Mutating a minibinder against a Zn-ribbon OB-fold protein

The target was the Zn-ribbon domain-containing OB-fold protein of Salinadaptatus halalkaliphilus.

Target sequence: MMEAASDPFWDALEDDRFLLPSCEDCGEAFFPPSRACPHCHATDIEWLESEGVGTLYAFTRQHRTAPGVPSPNVLGIVELEDGPRLLAQFASEYDDLEIGATVTLQTREYAGTVDRGRLEGRPFFEARLRD

Starting binder sequence: GERITVELDMRRADRPDVPSRATVTYDADDLAGLRDFRDERIEAEGDPEATRRFARYLLRQFRIYLALLLGLQ

Computed backbone of the complex, before any changes:
């Protein structure tokens, strides 16, 4: 059975840990996980433990969502202290969000109805404003 | 498949004090909907070129997020 490049990320989420792939050749952390570095194309990838803390780079509110896809109302791009940017659903209200605010990632239970295939039963993640 | 129109209210890092709005249409029934967001069907208000560029960036990030969430490689 071939393992997906994202498996360590999902495995760590089971323990409320956030892992990021990091290129040993160029030193850049990145997201999403991939078998090759998107910056220098090397394949020497290791896993870095992230605190899950970053700043809000951009955010949006969706007024309608597609059927069968998880329906985040509020989404934001988080620039992690570790370097990478990633999109996350937010637990915080749209009107409370501000560019540059400190945010943190957290694990949450997947409550959607979409079949996730090999990820079925596994947790999901979201972001929130840090108090 | 079914075409879905979504209205996005956005705040951008380069213009944090100016809300931007975009309307996006995509096919809800297949993975092509994750890739069709590069289409000229992005209607934008304000500074149209900057807003379209930012909306495409957000939609690309959303495709990545959905692929990750759904276990797609």

All structures and outcomes described here were computed, and none was tested by experiment.

The first mutant combined Asp9Ile, Tyr57Phe and Leu70Ile in the binder and gave a predicted loss against its parent, the starting design. Asp9, in the binder's first strand, had formed a salt bridge with target Arg61 and hydrogen bonds with Thr60, Arg61 and His63. Isoleucine, lacking a polar side chain, made only a backbone hydrogen bond with target Phe59. The two mutations in the binder's helix preserved their packing, so the strand was the likelier cause.

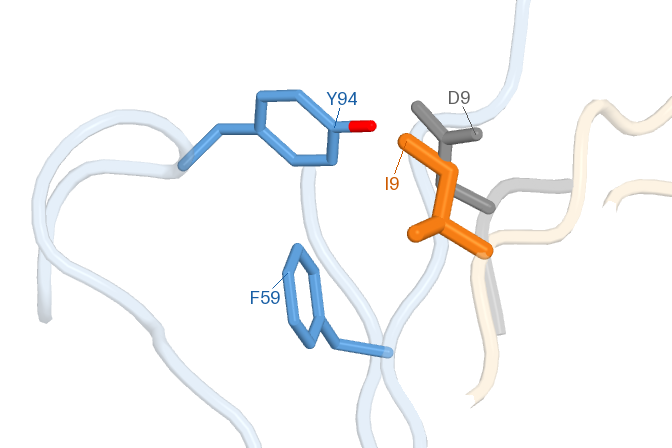
Asp9Ile near target Phe59 and Tyr94, with the old binder laid onto the new pose, the old side chain gray, the new one orange and target residues blue. Only one of the repeated predictions is pictured each time, with dashes for its possible hydrogen bonds; some don't hold up in repeat predictions, and the text doesn't count them.

Asp9Leu, Phe62His and Leu68Asn together were strongly disfavored by the calculation, which could not place the binder reliably. The mutant gave up the charge of Asp9 and put polar groups at two hydrophobic helix positions. In the parent, Phe62 had rested on target Leu75 and Leu87, and Leu68 on target Trp10, Phe31 and Phe125. Any of the three changes could have contributed.

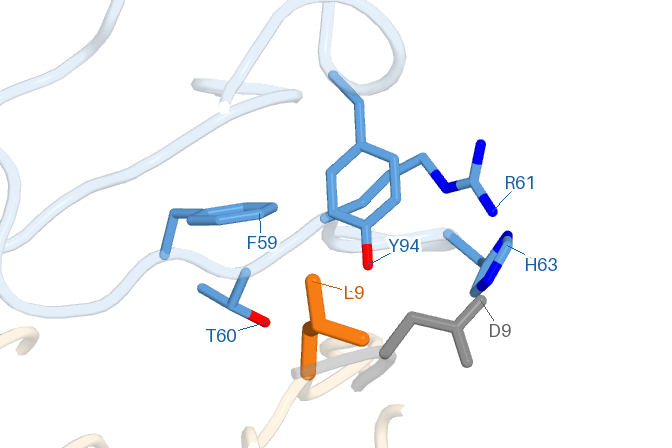
Asp9Leu, laid onto the parent's pose, near target Thr60, Arg61 and His63.

Met10Ser with Leu69Gln left the prediction essentially unchanged, and the parent was kept. Strand residue 10 only grazed the target in either form. At helix position 69, glutamine lost leucine's contact with target Pro70 but still lay against Tyr110 and Phe124 and kept the backbone hydrogen bond to Arg116. A polar side chain of similar size was apparently acceptable there.

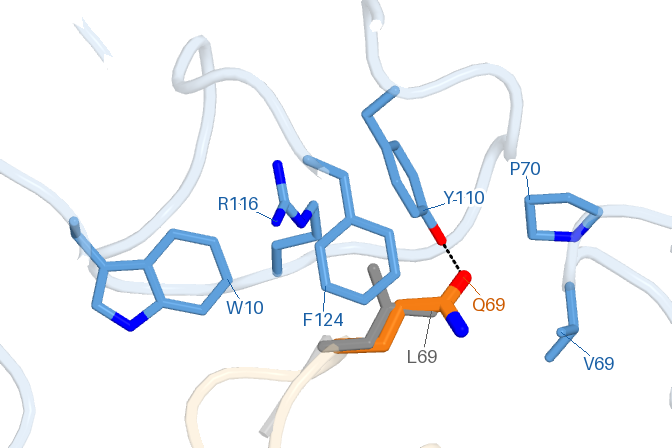
Leu69Gln among target Pro70, Tyr110, Arg116 and Phe124.

A predicted loss followed from Ala28Asp and Leu68Ala. Ala28, in the binder's second strand, had only brushed target Pro67, and aspartate found no lasting partner. The larger change was at position 68, where alanine was too short to fill leucine's place against the target's aromatic rings. That lost packing probably mattered more.

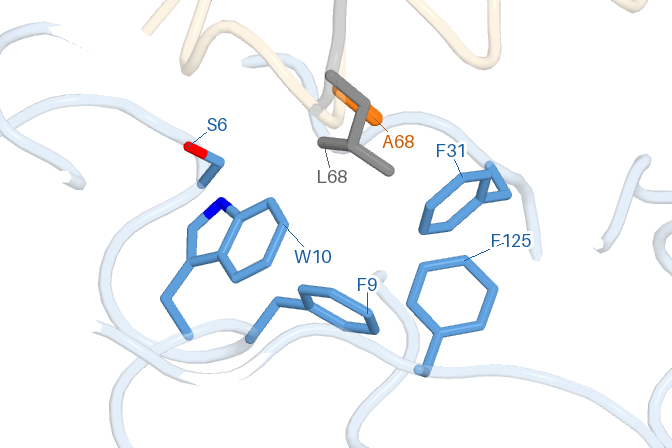
Leu68Ala beside target Trp10, Phe31 and Phe125.

The calculation also disfavored Tyr57Trp with Leu68Gln, and the binder's placement became uncertain. Tryptophan added bulk where the binder's Tyr57 had met target Ile77, while glutamine put an amide where leucine had faced the aromatic cluster. Three mutants lacking Leu68 had now fared worse, suggesting a need for a sizable nonpolar side chain, although each carried other mutations.

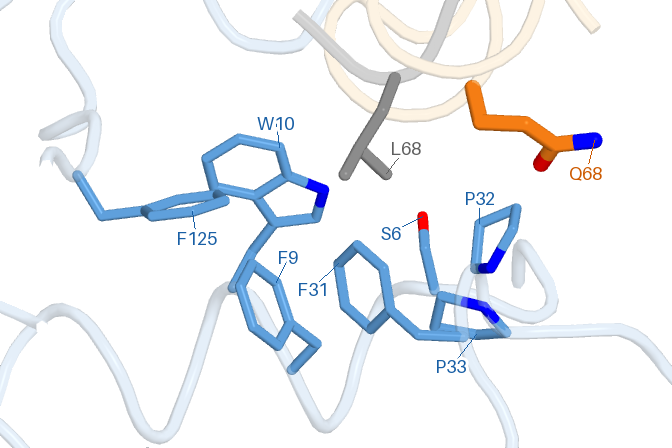
Leu68Gln near target Trp10, Phe31 and Phe125.

Leu58Val, Tyr65Ala and Gln73Asn produced no clear predicted change and were not carried forward. In the helix, valine loosened the packing on target Thr60 and Ile77, and alanine gave up most of tyrosine's contact with target Leu87 and Phe124. The binder's terminal residue 73 remained only lightly engaged. New contacts from binder Asp9 to target Tyr94 and from binder Leu70 to target Arg116 may have compensated.

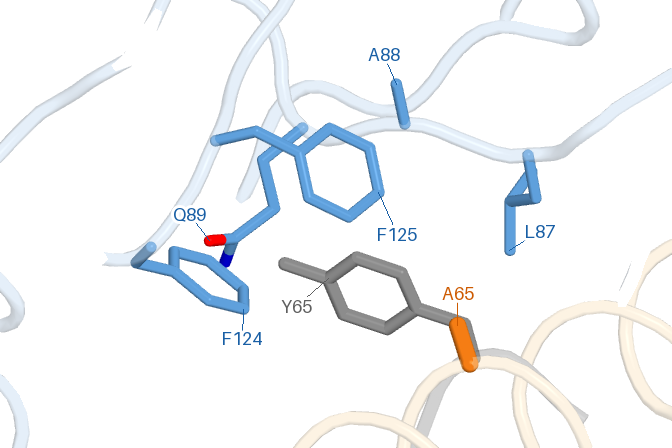
Tyr65Ala beside target Leu87 and Phe124.

Ile64Leu and Leu70Asp, both in the helix, brought a predicted loss. Ile64 had packed against target Pro32, but its differently branched isomer made no stable contact. Aspartate at position 70 left target Val114 and sat loosely near Asp115, Arg116 and Leu119. Both the lost packing and the approach of two carboxylates could have been costly.

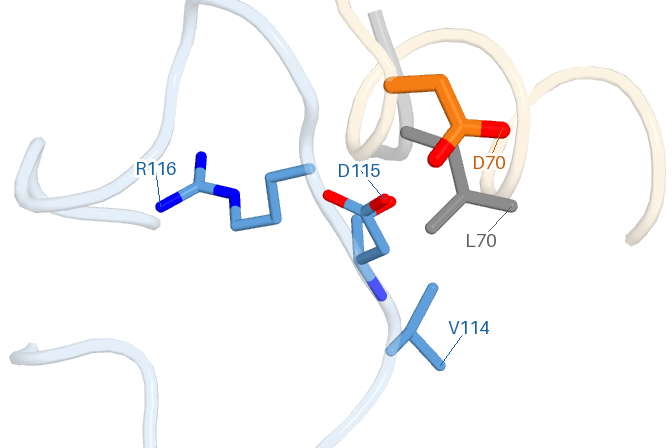
Leu70Asp near target Val114, Asp115 and Arg116.

For the strand mutations Glu7Asp and Met10Lys, the predicted loss was large. No dependable binding mode emerged. Glu7 had paired through its backbone with target His63, whereas Met10 had hardly engaged the target. Lysine may have been unwelcome on a strand running past target Arg61, but its effect could not be separated from that of the shorter acid.

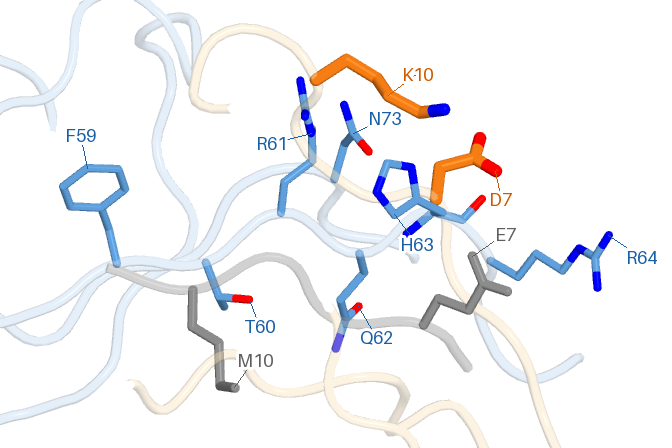
Glu7Asp and Met10Lys, laid onto the parent's pose, along target residues Phe59 to Arg64.

Asp9Glu with Phe62Tyr was favored by the calculation and became the new parent. Glutamate lost the hydrogen bonds to target Thr60 and His63, but kept the salt bridge and backbone pairing with Arg61 and packed against Tyr94. Tyrosine preserved the ring's contacts with target Leu75 and Leu87, and binder Thr5 gained a backbone hydrogen bond to target Thr65. The longer acid may have fitted better, though neither mutation was tested alone.

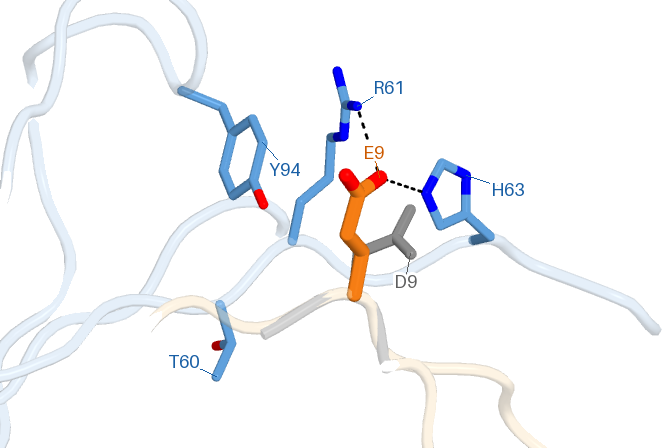
Asp9Glu near target Thr60, Arg61, His63 and Tyr94.

Against this parent, Leu58Val and Tyr62Asn gave a predicted loss. Valine retained target Thr60 but lost Ile77, and asparagine retained target Leu87 but lost Leu75. Shrinking two side chains on the same helix face plausibly left too much of this nonpolar surface uncovered.

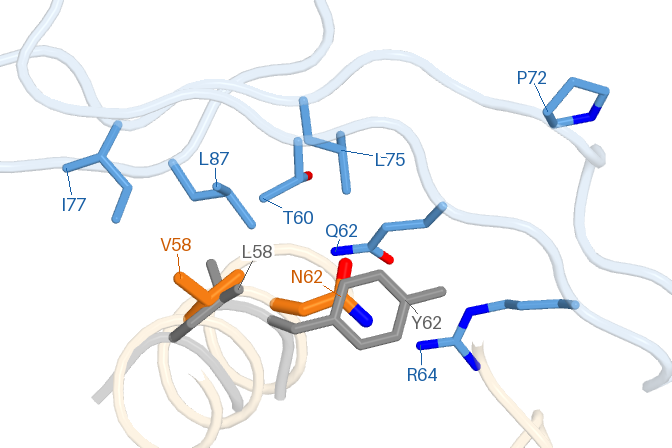
Leu58Val and Tyr62Asn facing target Thr60, Leu75, Ile77 and Leu87.

Glu9Asp with Met10Arg was heavily disfavored, and the model settled on no trustworthy arrangement. In the parent, Glu9 had paired with target Arg61 and Met10 had lain against Thr60. Since aspartate at position 9 had been workable in the starting design, suspicion fell on the arginine, which, like the earlier lysine, placed a positive charge at position 10.

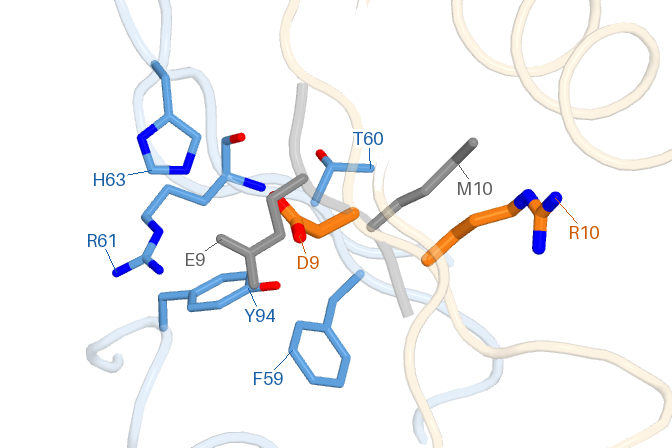
Glu9Asp and Met10Arg, laid onto the parent's pose, near target Thr60, Arg61 and Tyr94.

The mutant carrying Val6Ile and Ala13Arg showed a predicted loss. Isoleucine kept valine's contact with target Gln62. Ala13, in a binder loop, had packed against target Tyr57 and paired with its backbone. Arginine lost both interactions and came close to target Arg85, so charge repulsion was a reasonable explanation.

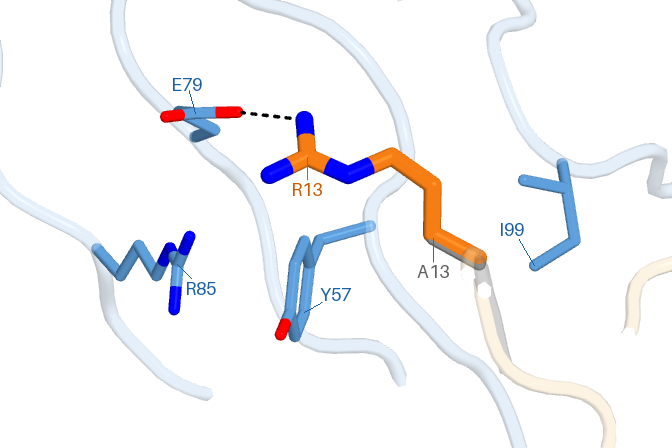
Ala13Arg near target Tyr57 and Arg85.

Met10Phe and Arg12Pro yielded a large predicted gain and were both carried forward. Their own contacts did not explain it: phenylalanine left target Thr60 and only skimmed Ala58 and Ile99, while proline, replacing a weakly engaged loop residue, made no persistent contact. The binder shifted, however. Its Glu7 exchanged backbone pairing with target His63 for pairing and a salt bridge with Arg61, and its Glu9 now paired with target Phe59. The mutations may have favored this new strand register, perhaps partly because proline stiffened the loop.

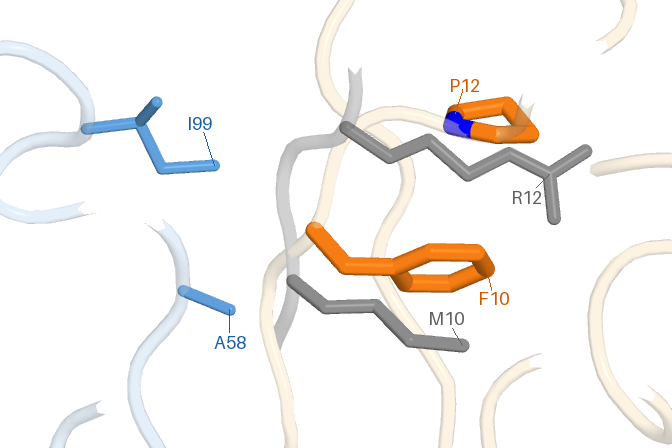
Met10Phe and Arg12Pro near target Ala58 and Ile99, with the old binder laid onto the new pose.

In this background, the calculation disfavored Glu7Asp, Tyr62Asn and Gln73Asn. Aspartate kept the salt bridge to target Arg61 and the hydrogen bond to His63, but no longer packed against either. Asn62 lost tyrosine's hydrogen bond to target Gln62 and nearly all its packing. Backbone hydrogen bonding between binder Asn73 and target Ser6 was apparently too little to compensate.

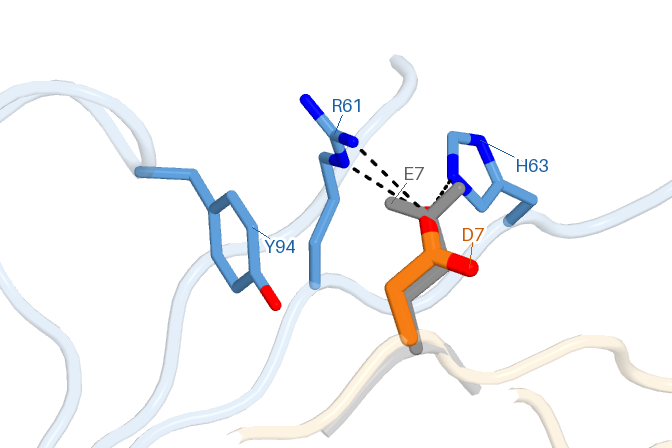
Glu7Asp beside target Arg61 and His63.

A large predicted loss came with Glu7Ile and Tyr62Phe. Isoleucine could not form the salt bridge, and the strand slipped back to its earlier register, with binder residue 7 opposite target His63 and Glu9 opposite target Arg61. Phenylalanine kept tyrosine's packing but not its hydrogen bond to target Gln62. The slip suggested that the charge of Glu7 had helped hold the strand in place.

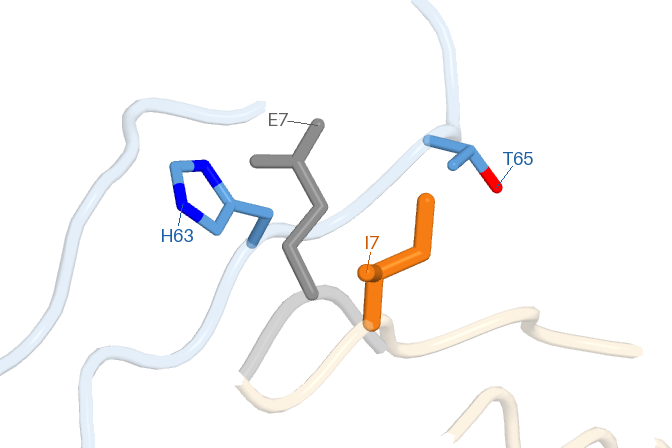
Glu7Ile near target His63 and Thr65, with the old binder laid onto the new pose.

Tyr62Asn, Leu70Arg and Gln73Asn together gave a predicted gain, and this mutant became the parent. Asn62 again made little contact, but Arg70 kept leucine's packing on target Val114 and the binder's C-terminal end engaged more closely. Its Leu69 packed against target Val114 and Arg116, Gly71 formed a backbone hydrogen bond to target Arg118, and Asn73 bonded to target Ser6 and Arg118. The same two asparagines had been disfavored alongside Glu7Asp, so the difference lay in keeping Glu7, adding Arg70, or both.

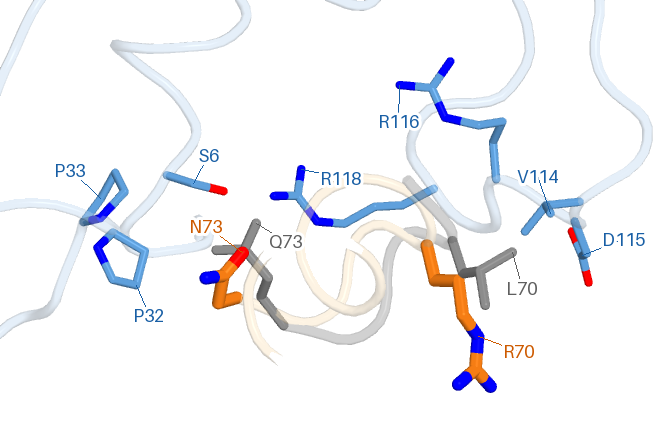
Leu70Arg and Gln73Asn near target Ser6, Val114, Arg116 and Arg118.

Glu7Asp with Asp17Gly was disfavored by the calculation, and the parent was retained. Loop residue 17 had no regular target partner before or after. Aspartate at position 7 again preserved the polar interactions but lost the packing against target Arg61, suggesting that glutamate's extra methylene was useful. Greater loop flexibility from glycine could also have contributed.

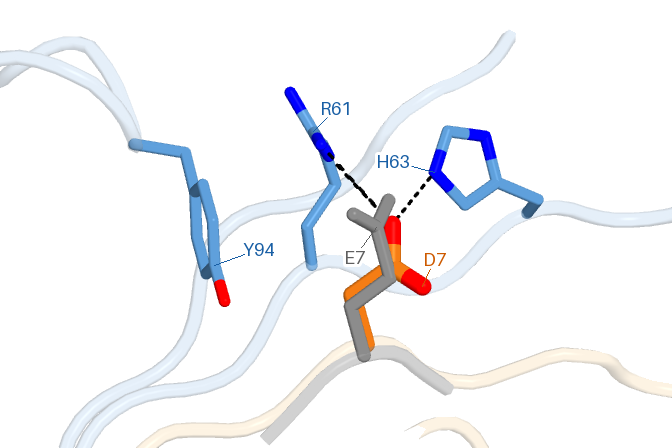
Glu7Asp next to target Arg61, His63 and Tyr94.

The best design therefore carried Asp9Glu, Met10Phe, Arg12Pro, Phe62Asn, Leu70Arg and Gln73Asn. It showed a large predicted gain over the starting binder, and its interface was modelled with confidence.

Final binder sequence: GERITVELEFRPADRPDVPSRATVTYDADDLAGLRDFRDERIEAEGDPEATRRFARYLLRQNRIYLALLRGLN

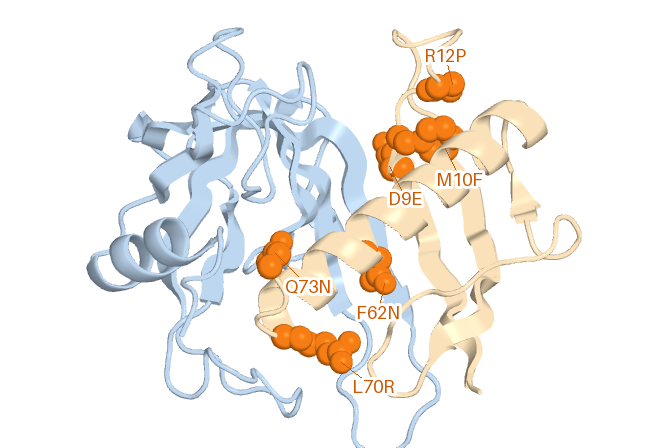
The final complex, with the target pale blue, the binder pale orange and side chains that differ from the start as orange spheres.

The predictions favored a binder strand whose residues 5, 7 and 9 paired with the backbone of target His63, Arg61 and Phe59. Glutamate suited position 7, offering Arg61 both charge and packing, and also served at position 9. Phe10 and Pro12 were favored as a pair, despite making little contact themselves.

On the binder's helix, the favored design used largely nonpolar side chains: Phe54, Tyr57 and Leu58 over target Ala58, Ile77 and Thr60, Ile64 on target Pro32, and Leu68 against target Trp10 and Phe31. Binder Tyr65 and Leu69 covered target Phe124 and its surroundings, though both could be replaced in an earlier parent with little net effect. Position 62 did not need a ring when Arg70 and Asn73 were present and the C-terminal end met target Ser6, Val114 and Arg118.

The mutants that the predictions disfavored, all with several changes, pointed to what to avoid in the binder: a shorter or nonpolar residue at position 7, aliphatic residues at 9, positive charge at 10 or 13, small or polar residues at 68, and an acid at 70.